# Mutations in a nanobody designed against a Ramlibacter copper-binding protein

The site on this Ramlibacter copper-binding protein poses a mixed chemical problem. Its strands and loops set methionines, prolines and other nonpolar residues beside glutamates and a lysine, so a binder must cover greasy surface while accommodating charge. Structures and outcomes here are computed, not measured, and each verdict on binding reflects how a structure prediction model rated the interface.

Target sequence: MAAAFQVQVDAHALTLPVESQGAIQVAQATPPFVNAEVTEVDESAGLVTLQHEDIPNLNMPAMVMPFEVADKKMLQGLKAGDRIRAQFDTVDGKMLLIRLERAR

Starting nanobody (VHH): QVQLQESGGGLVQAGGSLRLSCAASGSSFTLIEGGWYRQAPGKQRELVAHSLSTGSTIYADSVKGRFTISRDNAKNTVYLQMNSLKPEDTAVYYCNAIARSEDNPFELYWGQGTQVTVSS

Predicted structure:
Amino acid sequence: MAAAFQVQVDAHALTLPVESQGAIQVAQATPPFVNAEVTEVDESAGLVTLQHEDIPNLNMPAMVMPFEVADKKMLQGLKAGDRIRAQFDTVDGKMLLIRLERAR
Amino acid sequence: QVQLQESGGGLVQAGGSLRLSCAASGSSFTLIEGGWYRQAPGKQRELVAHSLSTGSTIYADSVKGRFTISRDNAKNTVYLQMNSLKPEDTAVYYCNAIARSEDNPFELYWGQGTQVTVSS
């Protein structure tokens, strides 16, 4: 049985187009905050690499992974070693970091 | 689409060495980053080592000084040299790779895993 990424478009290829039918998606649950530690920041490119705990709404296990952020300004002042809480979502097929907060 | 194949696992005595390889194959991709994770029975999968796009590396504290990750982008392969192995290193080792294609800047792939068993 192949790993999860062998079905990157299952919502499209193996299952019927859900978005056109879900016709009715009334409200989306707010994505959970996930704890992470920053390993690299590229503010001008809008990229941050995180060592993060499980991200349930992306079905992604704890790992080190680069992410695009929804707004480059979110990365101002962020540096390697910082601990954050972050929310992620899929927007137009891209996994984005949509919100982050410094953890004390 | 990219597929990862781990190799190099097996049974080794404590103090020994193993070298794991993770070869990525597929069409039209560039290997950007790669990593190794491990999972022992009854435990959560944990990071062992990660090779960042910049060439920097991250290691779990438990393996620092004993394990070395490297990446050969010409061969689309990520390696893990494991020296001074301990029984506590016994686990299934999984590689991952982050690859770029023409249409997607970051795609994550996981291998199927290879067993490493360190006997005391």

Numbering is sequential along each chain and follows no antibody scheme. Each variant is made from the best design so far and compared with it.

## T54G, I58P, L108I and Y109L

The variant carrying T54G, I58P, L108I and Y109L is predicted to bind far worse than the start. In the binder's CDR2, T54 rests against target E40 and hydrogen bonds to it, whereas glycine offers only a backbone bond. Proline loses the contacts of I58 with target T39 and V64. In CDR3, I108 still meets target M63 and M65, and position 109 stays unengaged. The pose shifts, perhaps because of the CDR2 losses.

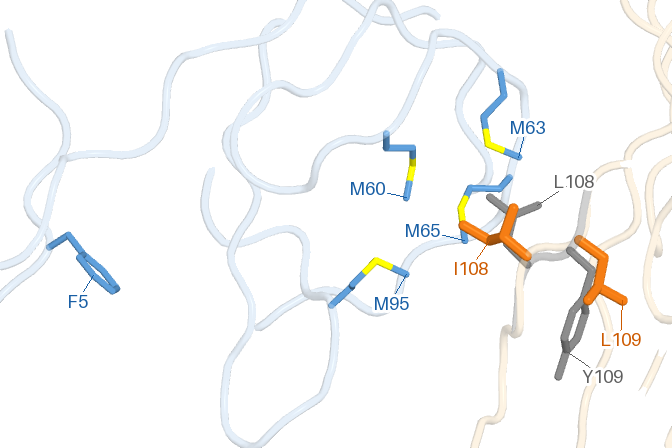
L108I and Y109L with target F5, M60, M63, M65 and M95, showing old side chains in gray, new ones in orange and target residues in blue. Throughout, dashed lines are the polar contacts of just the one model drawn; a bond that most other predictions lack is treated as absent in the text.

## L52T, T54D, L108I and Y109V

With L52T, T54D, L108I and Y109V, predicted affinity is much lower. Binder positions 52 and 54 both let go of target E40, which may repel the new aspartate. In the shifted pose, I108 leaves the methionines for target L58 and a backbone hydrogen bond to target N59, while V109 finds no stable partner.

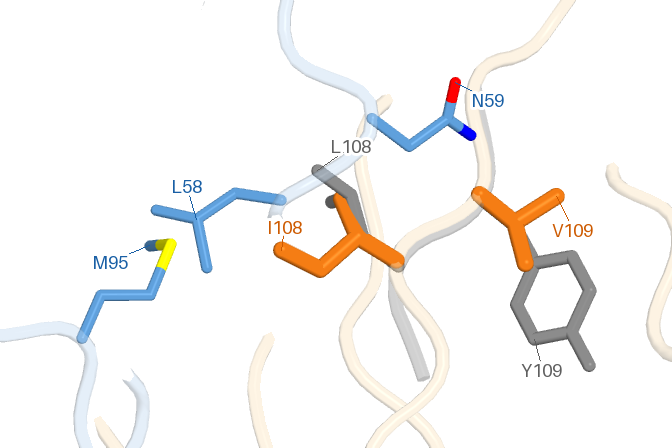
L108I and Y109V with target L58, N59 and M95, the old binder overlaid on the new pose.

## T54D, I58T, P105Q and L108M

Combining T54D, I58T, P105Q and L108M gives a far poorer predicted binder. The complex cannot be modelled reliably, so the new contacts are unknown. An acid near target E40 and a more polar residue near target V64 are plausible liabilities, but they cannot be separated from the CDR3 mutations.

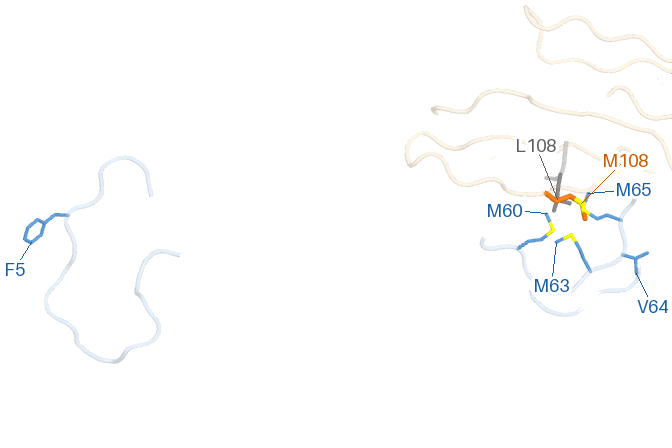
L108M with target F5, M60, M63, V64 and M65.

## E33L, I58V, I98T and F106W

The E33L, I58V, I98T and F106W variant is far inferior by the score. Originally, binder E33, I98 and F106 all meet target P66, and I58 covers target T39 and V64. Reshaping them together may spoil the fit, although the new placement is too uncertain to show how.

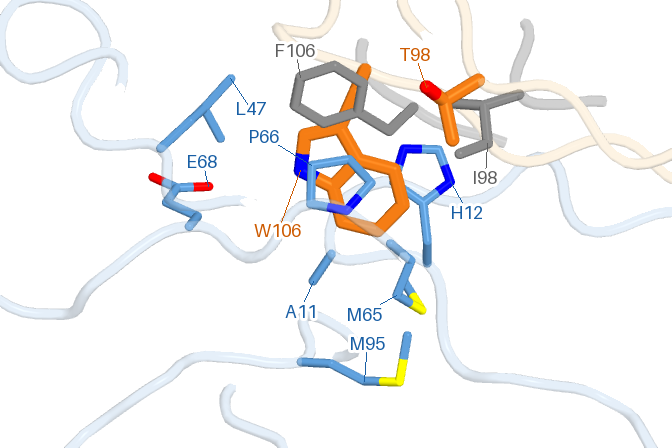
F106W and I98T with target residues including L47, M65, P66 and E68.

## Y109D

Y109D alone makes predicted affinity much lower. Neither side chain holds a lasting contact with the target, yet the pose shifts. Binder I98 loses target M65 and F106 loses target L47 and P66, while binder E107 and P105 take over M65 and L47, respectively. The tyrosine may therefore act indirectly, by supporting the shape of CDR3.

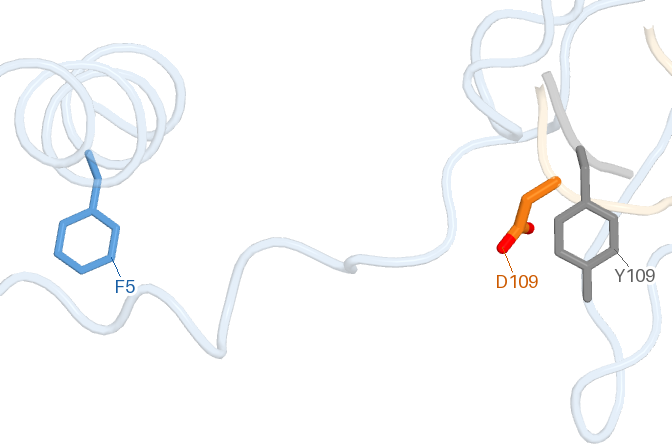
Y109D with target F5.

## E33V and I98L

The pair E33V and I98L is predicted to bind far worse. Both positions leave target P66 as the nanobody adopts a different pose, with V33 against target M65 and M95 and L98 against target M60. These new nonpolar contacts apparently do not make up for the original arrangement, and the start remains the best design so far.

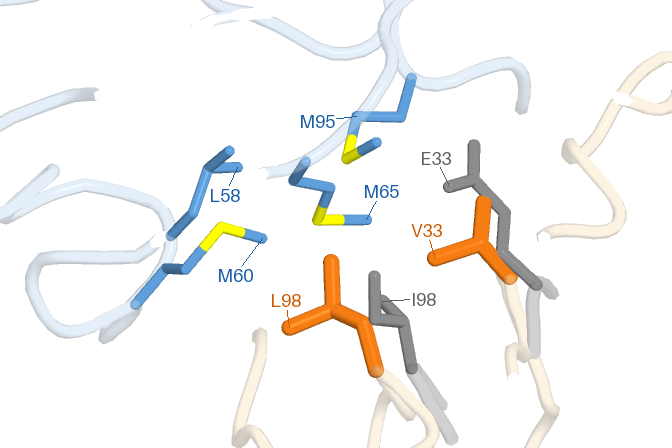
I98L and E33V with target L58, M60, M65 and M95, the old binder overlaid on the new pose.

## L31I and N104G

L31I with N104G gives a better predicted binder, and both mutations are carried forward. Neither position steadily engages the target before or after, but binder R100 gains a salt bridge to target E68. Glycine allows unusual backbone angles and may let CDR3 settle differently, though neither mutation is tested alone.

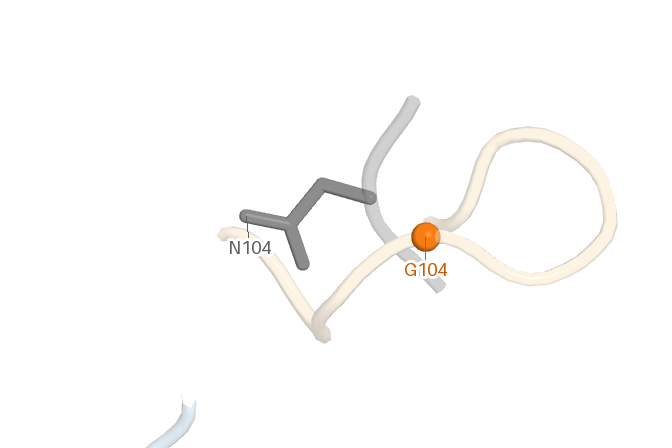
N104G, with no target residue near enough to be drawn.

## P105I

P105I is superior by the score and joins the best design so far. The proline only grazes target G93 and K94, whereas isoleucine lies against K94. A lysine has a long hydrocarbon stem beneath its charge, which probably suits this nonpolar partner. Binder R100 trades its salt bridge for contact with target L47, suggesting that the bridge is dispensable.

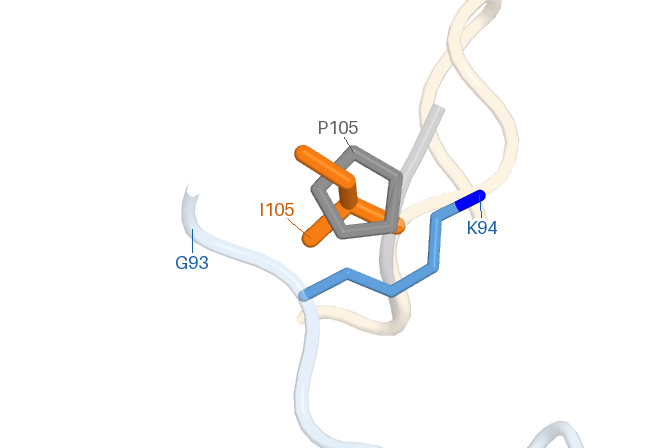
P105I with target G93 and K94.

## E33Y

Predicted affinity is far lower with E33Y. The mutation removes a CDR1 negative charge near target E40, keeps the contact with target P66 and adds hydrogen bonds to target E40 and T49. Binder S53 also gains bonds to E40 and L52 reaches target T39, while F106 loses a contact with target F67. These mostly favorable-looking changes do not explain the result.

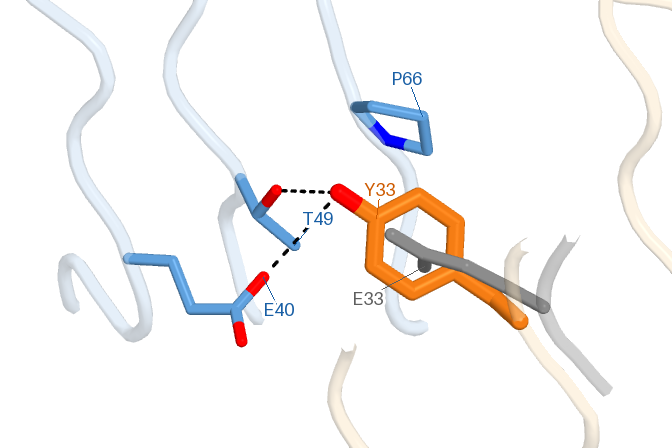
E33Y with target E40, T49 and P66.

## T54S

T54S leaves predicted affinity essentially unchanged and is not adopted at this step. Serine keeps the hydrogen bond to target E40 but gives up threonine's close packing against it, which suggests that the methyl group contributes little.

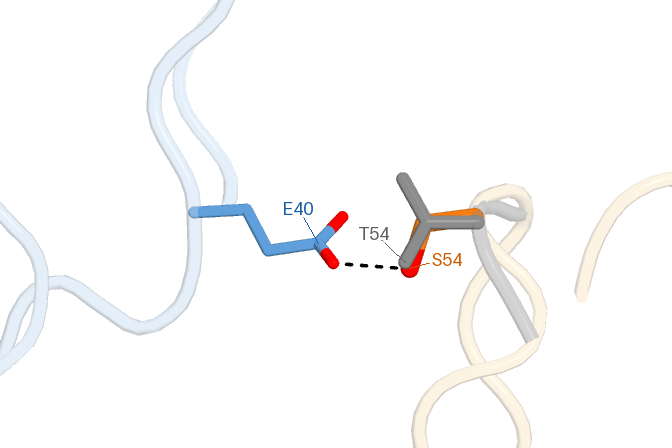
T54S with target E40.

## R100N, G104K, I105M and F106I

Together, R100N, G104K, I105M and F106I make a much poorer predicted binder. The pose changes: N100 loses target L47, K104 has no stable partner, and M105 leaves target K94 to brush N59. Where F106 covered target L47, P66 and F67, isoleucine meets target T90 and M95 and forms a backbone hydrogen bond to N59. Loss of the aromatic ring is one possible cause among several.

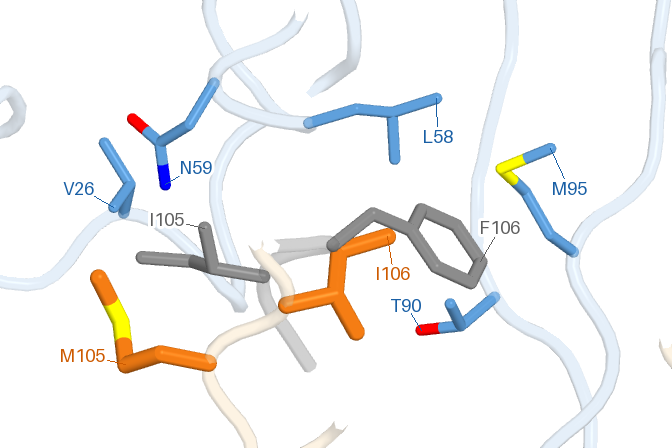
F106I and I105M with target V26, L58, N59, T90 and M95, the old binder overlaid on the new pose.

## T30P, T54S, D103G and L108Y

The variant with T30P, T54S, D103G and L108Y is predicted to bind better, and all four mutations are kept. Y108 retains leucine's contacts with target M63 and M65 and extends to M60 and P61. Binder P30 stays off the interface, S54 bonds to target E40, and position 103 still only skims target K94.

Elsewhere, binder I98 gains target M63 and E33 is no longer close to the like charge of E40, while R100 loosens from target L47 and F106 loses target F67. A broad ring covering the methionine patch is an attractive explanation, but no variant isolates it.

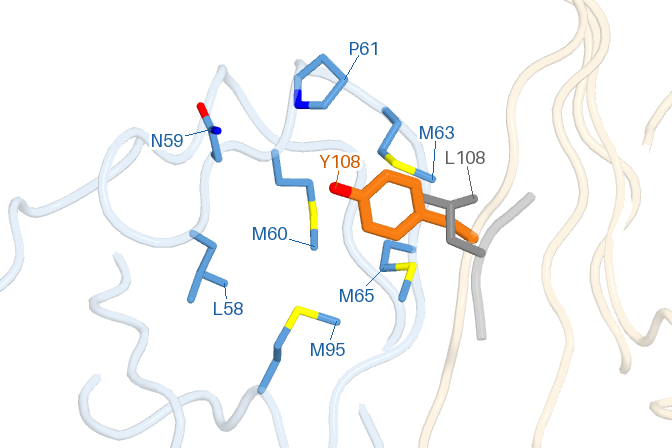
L108Y with target residues including M60, P61, M63 and M65.

## E33V, S54G, F106W and Y108S

Introducing E33V, S54G, F106W and Y108S yields a design that is far inferior by the score. The small S108 scarcely reaches target M63 and M65, and V33 loses target P66. W106 preserves contact with target L47 and P66, and G54 bonds to target E40 through its backbone. Binder I105 and W110 also lose target K94 and P61, respectively. The reduced nonpolar coverage probably outweighs new hydrogen bonds from binder S53 to E40.

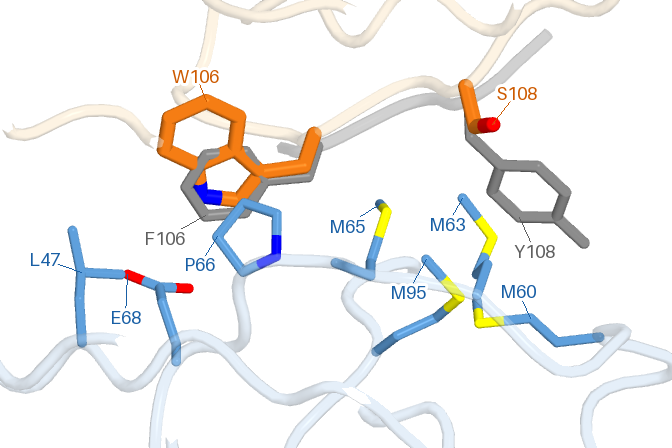
Y108S and F106W with target residues including L47, M60, M63, M65 and P66.

## I98L

On its own, I98L is predicted to bind much worse. Isoleucine spans target M63, M65 and P66, whereas leucine meets target M95 in a different pose. Because the two residues are isomers, the result points to shape: branching next to the backbone may be what fits this surface or steadies CDR3.

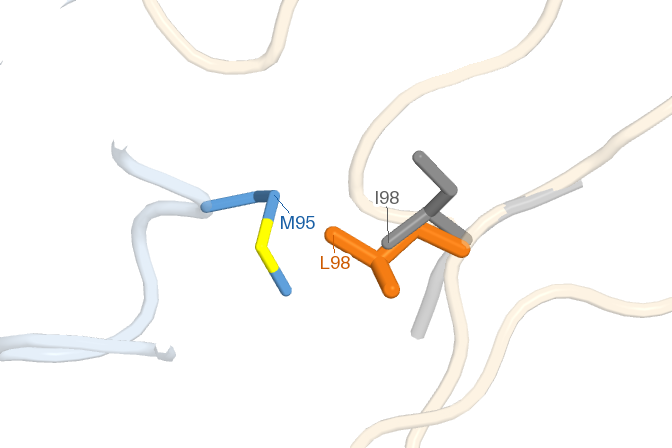
I98L with target M95, the old binder overlaid on the new pose.

## I98Y and G103N

With I98Y and G103N, predicted affinity is far lower. Y98 keeps contact with target M63, M65 and P66 and adds a hydrogen bond to the backbone of target V64, while N103 remains at the fringe of target K94. Binder Y108 loses target P61, however, and E33 again approaches target E40. The larger ring may displace its neighbors, although the contacts only partly explain so large a drop.

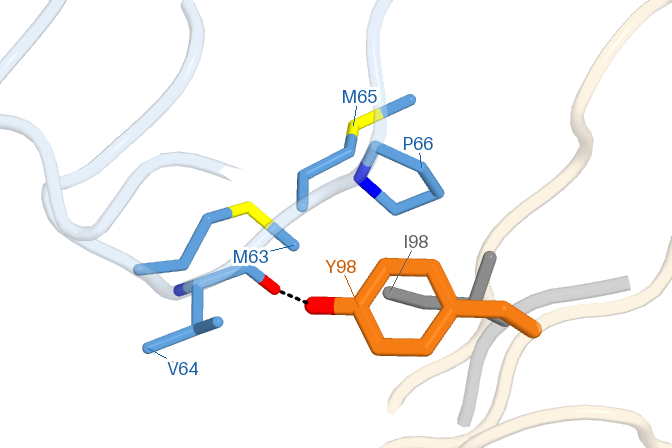
I98Y with target M63, V64, M65 and P66.

## I58L, R100L, F106L and Y108S

A far poorer predicted binder results from I58L, R100L, F106L and Y108S. Binder position 58 moves from target T39 and V64 to P66, L106 moves to target T90 and M95, and L100 has no lasting partner. S108 keeps target M60 and pairs backbones with target L58, but both it and I98 lose target M63. Removing two aromatic rings may let the interface slip, though the other mutations could contribute.

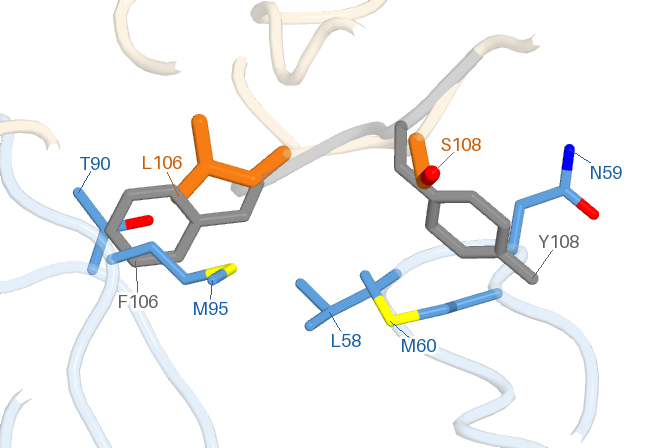
Y108S and F106L with target L58, N59, M60, T90 and M95, the old binder overlaid on the new pose.

## T30P, L31I, T54S, D103G, N104G, P105I and L108Y combined

The best design overall carries these seven mutations. It is predicted to bind far better than the start, and its interface is modelled with confidence.

Final sequence: QVQLQESGGGLVQAGGSLRLSCAASGSSFPIIEGGWYRQAPGKQRELVAHSLSSGSTIYADSVKGRFTISRDNAKNTVYLQMNSLKPEDTAVYYCNAIARSEGGIFEYYWGQGTQVTVSS

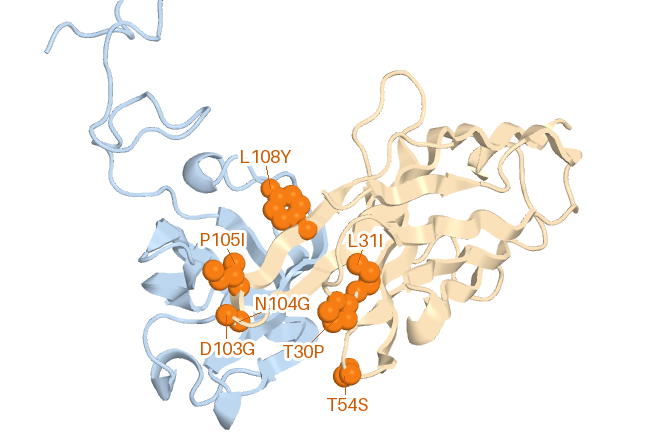
The whole final complex, with the target in pale blue, the binder in pale orange and side chains that differ from the start as orange spheres.

## What this target wants from a binder

The predictions favor broad, well-fitted nonpolar coverage of the target stretch from M60 to P66. In CDR3, that means isoleucine at 98 against target M63, M65 and P66, an aromatic residue at 106 against target L47 and P66, and tyrosine at 108 across target M60, P61, M63 and M65. Isoleucine at 105 adds contact with target K94. Single mutations support the choices at 98 and 105, whereas those at 106 and 108 rest on combined changes. The binder's framework residues Y37, L47 and W110 and its CDR2 residue H50, none of them varied, complete the cover over target P61, M63 and V64, with Y37 also bonding to the V64 backbone.

At the polar edge, the favored design offers target E40 small hydroxyl donors: serine or threonine at 54, and serine at 56. Beside them, binder L52 lies against target E40 and T49, and I58 against target T39 and V64.

The predictions argue against leucine at 98, tyrosine at 33 and aspartate at 109, each strongly unfavorable alone. Aspartate or glycine at 54, tyrosine at 98, serine at 108 and replacements of I58 are also suspect, although they appear only alongside other mutations. Extra hydrogen bonds do not by themselves signal higher predicted affinity, and every variant that moves the nanobody out of its pose is predicted to bind far worse.